# Redesigning a nanobody against a RodZ-like domain

The target is a bacterial protein containing a C-terminal domain like that of the cytoskeleton protein RodZ. The binder is a 125-residue nanobody.

Target sequence: MATPSPSEAVKRPQIPAKYVLTVSAQEDSWIKVSIDQGTPSEHTLKAGGQIRLEGQNGFNLLIGNAGGIRLNLDGKPVQVPGKRGEVVNLHLP

Starting nanobody: QVQLVESGGGSVQAGGSLRLSCAASGKTSSLKVVGWFRQAPGKEREGVAALFIDFDNAYYADSVKGRFTVSLDNAKNTVYLQMNSLKPEDTALYYCAATDKLERWTLSESSFDYWGQGTQVTVSA

Modelled complex:
Amino acid sequence: MATPSPSEAVKRPQIPAKYVLTVSAQEDSWIKVSIDQGTPSEHTLKAGGQIRLEGQNGFNLLIGNAGGIRLNLDGKPVQVPGKRGEVVNLHLP
Amino acid sequence: QVQLVESGGGSVQAGGSLRLSCAASGKTSSLKVVGWFRQAPGKEREGVAALFIDFDNAYYADSVKGRFTVSLDNAKNTVYLQMNSLKPEDTALYYCAATDKLERWTLSESSFDYWGQGTQVTVSA
């Protein structure tokens, strides 16, 4: 993620993230996420791993090991339904 | 309703390859997951692989990871299972399955609503 760079010189104003989603893995898992209805990206997480995702409108997630994933949206925990080994689909917020 | 028809089965020597096809017809636009199962003689039917259609993401049983690949041809409403480095243990009747539900999903028979009739794969030593 490029912080202050020449791309910030584009004529329209920079739009800061409205939502910050933190994905934490307690067990090995994978997620596939679409940010702001964009192309999904895959993230493989090992136990203890964490990623931070930023969006303007939201996230569509496919979570590979639901019981092994914890979600935090803007500092607040988000319930992940499902058990260890189950795949779930979530739309956030 | 959805109909699934498998094809591409046959006999091959260990180390060989086969590609199975699963042609889908009917109300296919609502499908969320297409999967492959197999049943060896005297054993319970087990999940092999699945494709999450909206995410173009595949899930594989540990026993086939790195050897099998699932893919989709949207124009033909056909899902493929490419099976490489085949072993005698892969001998089984292979089934295509599909569902329009992706809630608390596992690679198990109970996750799927529609089933094909199966195609035989035989791998000789």

The site spans several strands and neighbouring loops. At the start, the nanobody's CDR2 loop lies against target K32, L61, L62, V87 and N89, while CDR3 reaches L62, G82, E86, V87 and N89. All structures and outcomes here are computed, and none has been tested experimentally.

Each variant is built from and compared with the reference, the best design so far. Changes always name binder residues, numbered sequentially along the chain.

## K101R and E103T

In CDR3, K101 has no steady contact and E103 only grazes target V87. What do arginine and threonine do here?

Prediction: The pair is expected to help and becomes the reference. Contacts at both positions stay as they were and do not explain the gain.

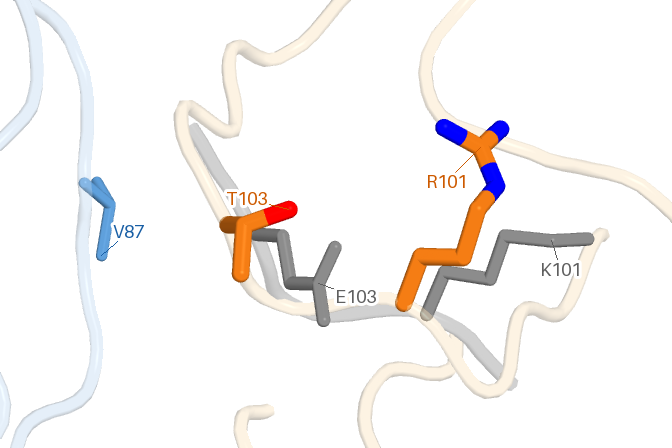
E103T and K101R near target V87, with old side chains gray, new ones orange and target residues blue. Each close-up shows one of several predicted models, with close polar atoms joined by dashes; the description keeps to bonds found in a majority of the models.

## F52M, F55P and R104W

F52 rests on target L62 and V87. F55 lies among target K32, P40, N60, L61, L62 and N89, and R104 forms a salt bridge with target E86. What happens when all three change?

Prediction: Binding is predicted to diminish sharply, and the model cannot place the binder reliably. Losing two aromatic rings and a charge pair may remove too much support.

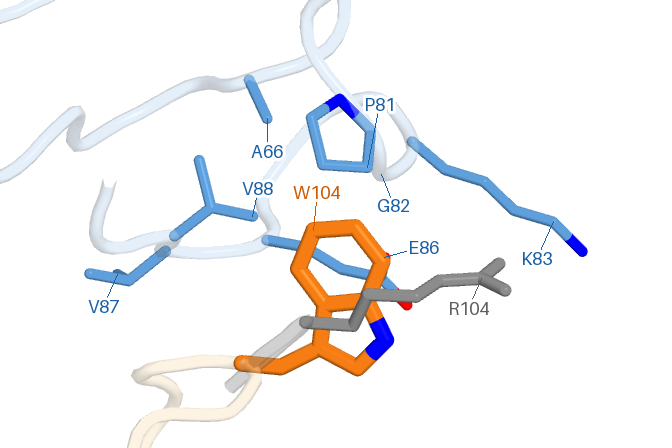
R104W laid onto the reference pose, near target G82, K83 and E86.

## F52V, F55D and T103Y

F52 and F55 both touch target L62, while T103 brushes target V87. How do valine, aspartate and tyrosine compare?

Prediction: This is a much poorer predicted binder, with no dependable pose. Aspartate probably suits the partly nonpolar surface badly, though its effect is not isolated.

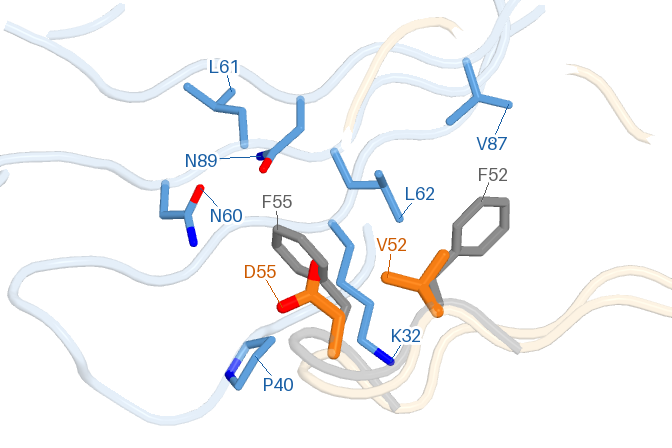
F55D and F52V laid onto the reference pose, near target K32, L62 and V87.

## K32E, D54L and N57Y

The binder's K32, in CDR1, has no steady contact. In CDR2, D54 grazes target P40 and N57 leans on the target's own K32. What follows from a charge reversal and two larger side chains?

Prediction: The changes are predicted to boost binding, and all are carried forward. E32 hydrogen-bonds to target H91, L54 meets P40, and Y57 covers W30, K32, L62 and V87. The pose shifts, and F55 loses its backbone hydrogen bond to target K32. Added nonpolar contact and the new bond may share the credit.

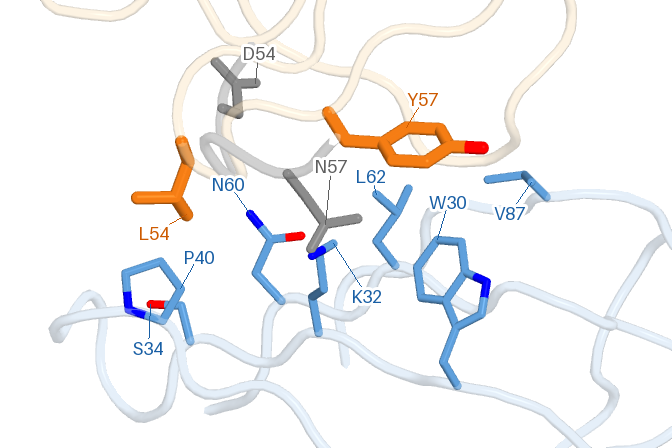
N57Y and D54L beside target W30, K32, P40 and L62.

## E32D and F55Y

E32 bonds to target H91, and F55 touches target K32, V33, P40, N60, L61 and L62. What do these close substitutes do?

Prediction: They are expected to hurt badly. D32, perhaps too short, loses the bond. Y55 bonds to the backbone of target N60 but leaves V33 and L61.

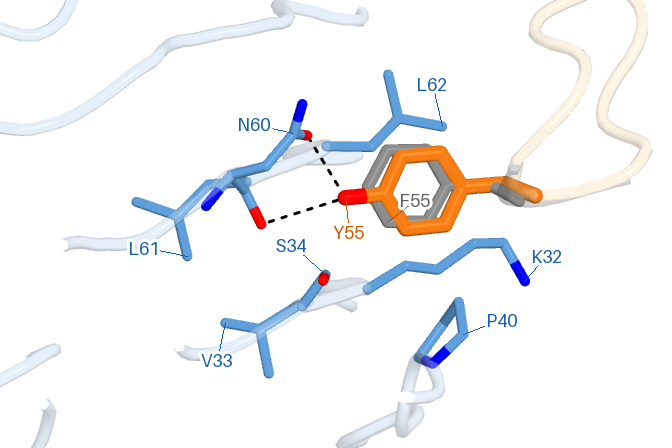
F55Y among target K32, V33, N60 and L62.

## F55Y, L102P and T103I

F55 sits against target K32 and its neighbours. L102 skims target N89 and H91, and T103 skims N89. How does tyrosine fare with proline and isoleucine?

Prediction: The variant is a poorer predicted binder. P102 touches target H91, and I103 remains marginal. Y55 bonds to target N60 but again leaves V33 and L61, suggesting that its hydroxyl disturbs the ring's fit.

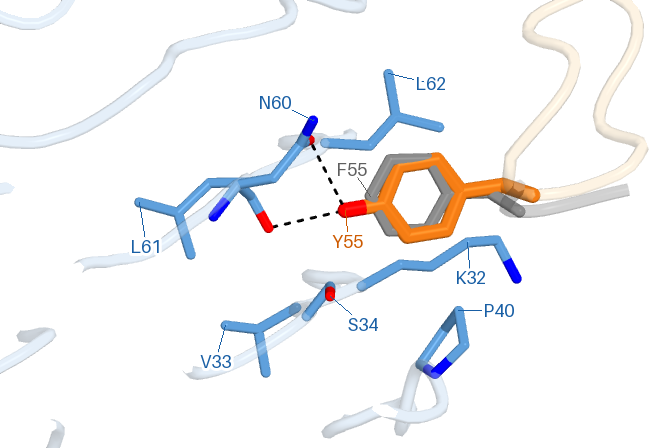
F55Y beside target P40, N60 and L62.

## E32K and Y57F

E32 bonds to target H91, and Y57 covers target W30, K32, L62 and V87. What if lysine returns and the hydroxyl goes?

Prediction: Binding is predicted to diminish. The lysine finds no steady partner, and F57 loses target V87. Either loss could outweigh the contacts gained by L54 and W105.

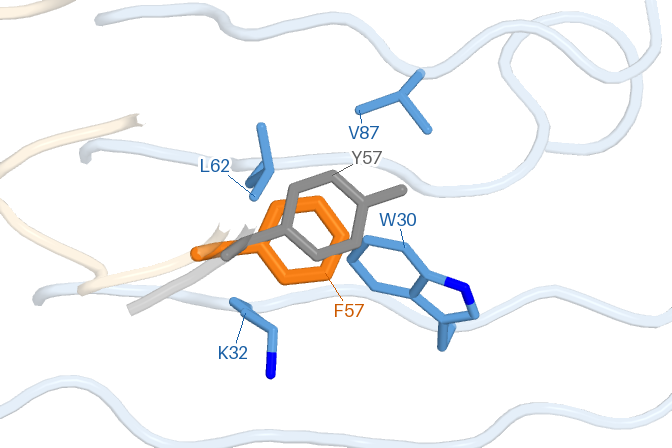
Y57F with target W30, K32, L62 and V87.

## F52H

F52 lies against target L62 and N89. How does a smaller, polar ring compare?

Prediction: Histidine is predicted to boost binding greatly, making this the reference. H52 hydrogen-bonds to target N89. E32 also gains a bond to target N60, F55 reaches S34, and the T103 backbone pairs with that of N89. Histidine probably satisfies the asparagine's amide as phenylalanine cannot, letting nearby residues settle.

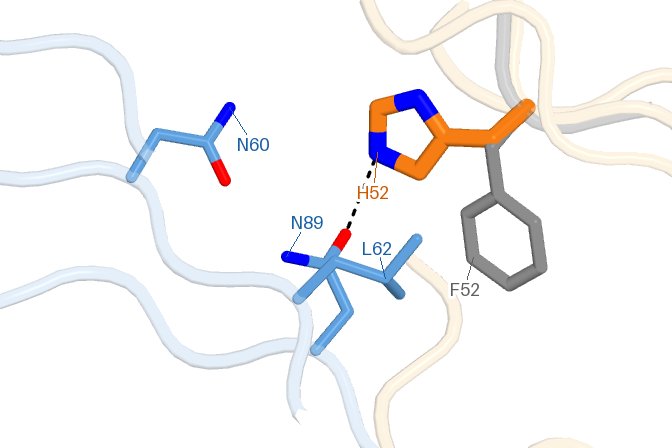
F52H near target N60, L62 and N89.

## F55H, Y57R and T103S

F55 and Y57 flank target K32 and L62, and T103 makes a backbone bond to target N89. What do more polar residues do?

Prediction: They are expected to hurt severely, and the pose becomes uncertain. The surface under 55 and 57 may need larger, less polar rings, and arginine could repel target K32.

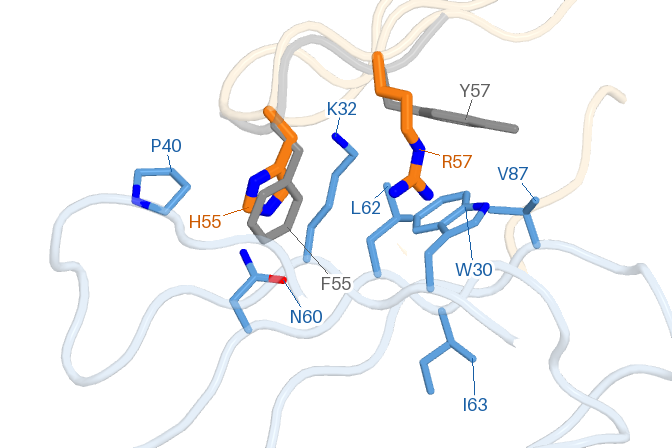
F55H and Y57R laid onto the reference pose, near target W30, K32 and L62.

## R101T

R101 now rests against target H91 and hydrogen-bonds to it. What does a shorter side chain do?

Prediction: Expected binding is about the same, and the reference stays. T101 hardly reaches target H91, so the arginine's contact seems dispensable.

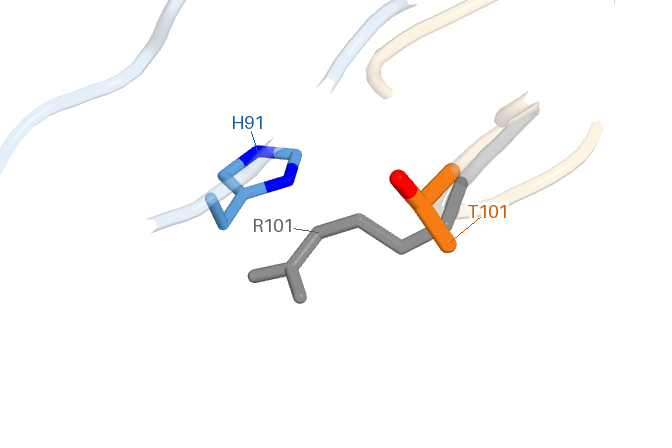
R101T beside target H91.

## Y57Q

Y57 spans target W30, K32, L62 and V87. How does glutamine compare?

Prediction: It gives a poorer predicted binder. Q57 keeps target W30 and L62 and bonds to K32, but loses V87. The bond apparently cannot replace the ring's broad coverage.

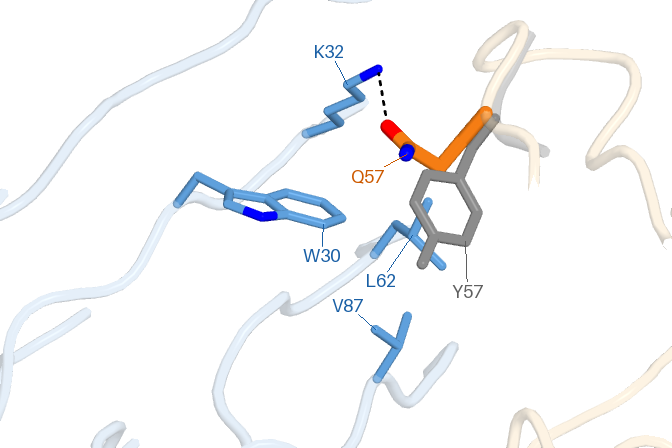
Y57Q among target W30, K32, L62 and V87.

## Y57M

Much of the patch under Y57, including target W30, L62 and V87, is nonpolar. What does methionine do there?

Prediction: The change is expected to hurt. M57 keeps only target W30 and L62, and F55 loses target S34. Shape seems to matter as well as hydrophobicity.

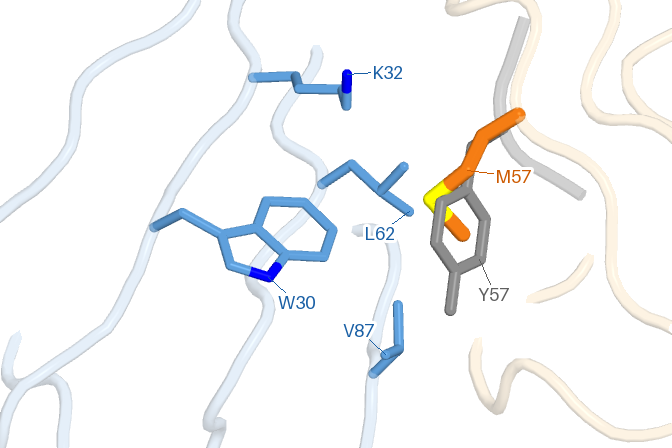
Y57M among target W30, K32, L62 and V87.

## R101F and R104K

R101 bonds to target H91, and R104 pairs with target E86. What do phenylalanine and lysine bring?

Prediction: Predicted binding is essentially unchanged, so neither is kept. F101 lies against target N89, L90 and H91, while K104 touches P81 without the salt bridge. New packing may offset the lost bonds.

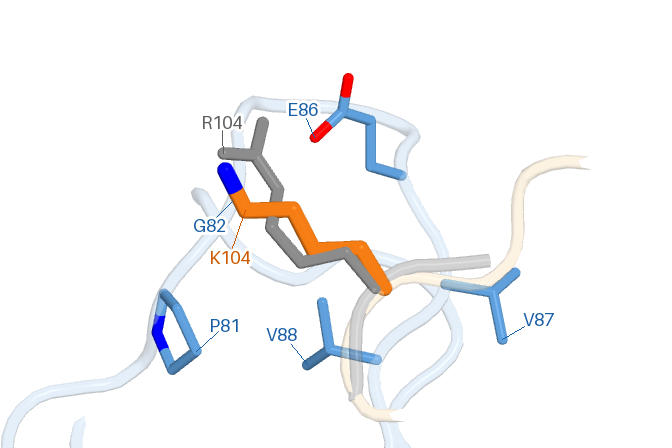
R104K near target P81 and E86.

## E32R, Y57R and R104Y

E32 bonds to target N60 and H91, Y57 covers the patch around target W30, and R104 pairs with target E86. What does rearranging the charges do?

Prediction: It is predicted to diminish binding greatly, leaving no trustworthy pose. Several interactions are disturbed at once, so the cause cannot be singled out.

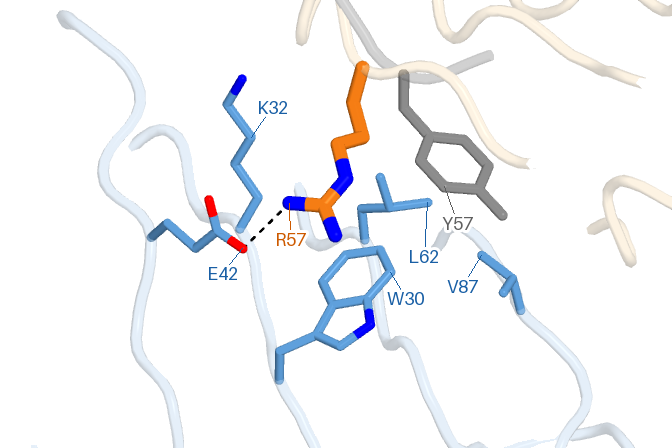
Y57R near target W30, K32, E42 and L62.

## E32G and R104H

E32 reaches target N60 and H91, and R104 reaches target E86. How do glycine and histidine compare?

Prediction: The result is a far poorer predicted binder. G32 has no steady contact, and H104 sits against target P81 and L90. The W105 backbone switches partners from target V87 to N89, displacing T103, which suggests that CDR3 slips along the strand.

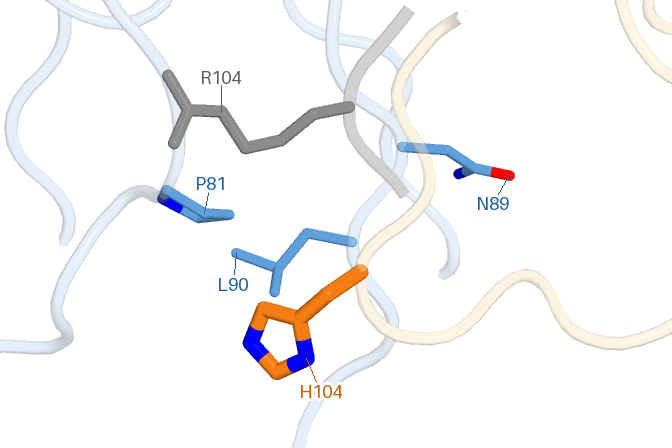
R104H near target P81, N89 and L90, with the old binder laid onto the new pose.

## L54R

L54 rests on target P40. What does a long, charged side chain do?

Prediction: Arginine is expected to hurt considerably. It bonds to target Q37 in place of the P40 contact, while E32 loses its bonds to target N60 and H91. The new partner may draw the binder out of position.

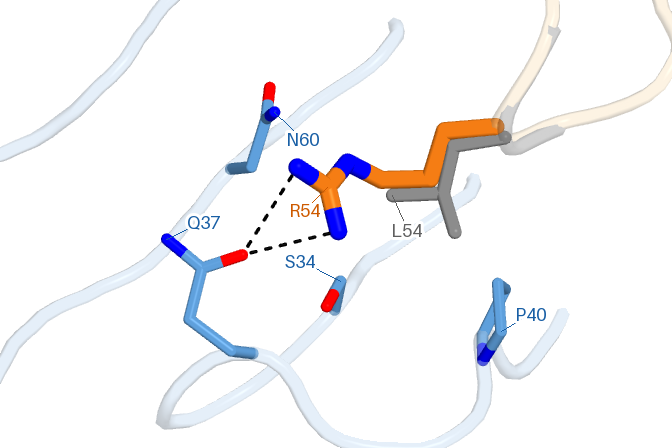
L54R near target S34, Q37, P40 and N60.

## Y57M, R101S and R104N

Y57 covers the patch around target W30, R101 touches target H91, and R104 pairs with target E86. What happens with smaller residues at all three?

Prediction: Predicted binding diminishes steeply. M57 again keeps only target W30 and L62, S101 has no steady contact, and N104 merely brushes the stretch around E86. The losses probably accumulate.

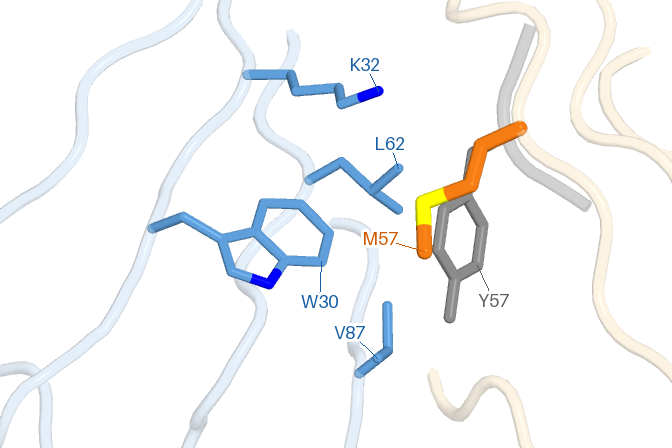
Y57M beside target W30, K32, L62 and V87.

## T103N and W105F

The backbones of T103 and W105 bond to target N89 and V87 respectively, and W105 also leans on V87. Do their side chains matter?

Prediction: The pair is expected to hurt. Both backbone bonds and the V87 packing persist, so the contacts leave the decline unexplained.

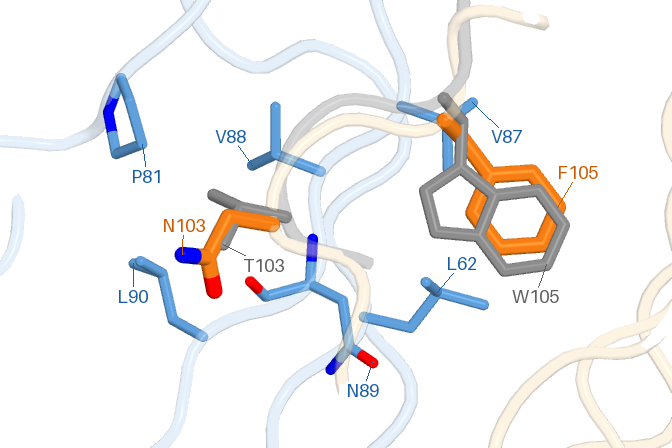
W105F and T103N along target V87, V88 and N89.

## L102T and R104N

L102 grazes target N89, and R104 pairs with target E86. How do two small polar residues fare?

Prediction: This is a poorer predicted binder. T102 touches target N89, while N104 meets P81 and bonds to the N89 backbone. The salt bridge and the backbone bonds of T103 and W105 disappear, suggesting that CDR3 is misaligned.

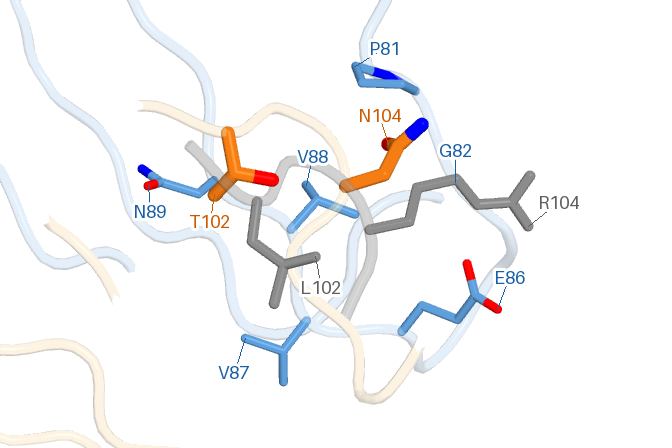
R104N and L102T near target P81, E86 and N89.

## What the predictions favor

The best design is the F52H variant, which also carries K32E, D54L, N57Y, K101R and E103T. It is a far better predicted binder than the start, with a confidently modelled interface.

Final nanobody: QVQLVESGGGSVQAGGSLRLSCAASGKTSSLEVVGWFRQAPGKEREGVAALHILFDYAYYADSVKGRFTVSLDNAKNTVYLQMNSLKPEDTALYYCAATDRLTRWTLSESSFDYWGQGTQVTVSA

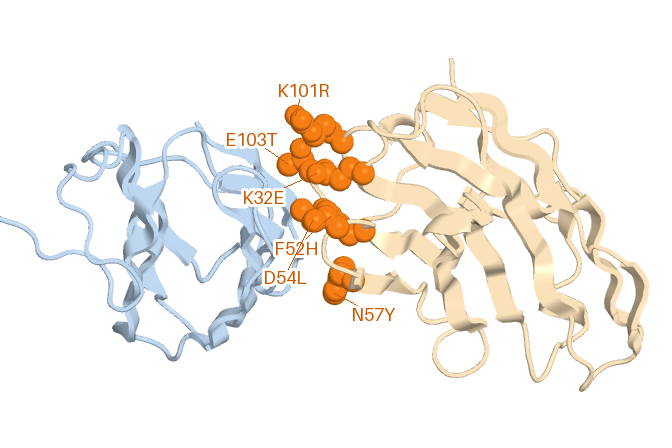
The final complex, with the target pale blue, the binder pale orange and changed side chains as orange spheres.

In CDR2, the predictions favor histidine at 52 to bond with target N89, leucine at 54 against P40, and tyrosine at 57 across W30, K32, L62 and V87. Single changes support each choice. They also favor phenylalanine at 55, against target K32, V33, S34, P40, N60 and L62, and glutamate at 32 in CDR1, reaching N60 and H91. Those two are only ever replaced alongside other changes, so the evidence is less direct.

In CDR3, the favored arrangement pairs the backbones of T103 and W105 with target N89 and V87. A positive residue seems preferred at 104, near target E86, although the salt bridge itself may be replaceable. Position 101 is comparatively tolerant.

The predictions argue against arginine at 54, flexible side chains in place of the ring at 57, and changes that break the bonds of E32 or shift the CDR3 backbone pairing. A new hydrogen bond appears to help when it fits the surrounding contacts, and seldom when it comes at their expense.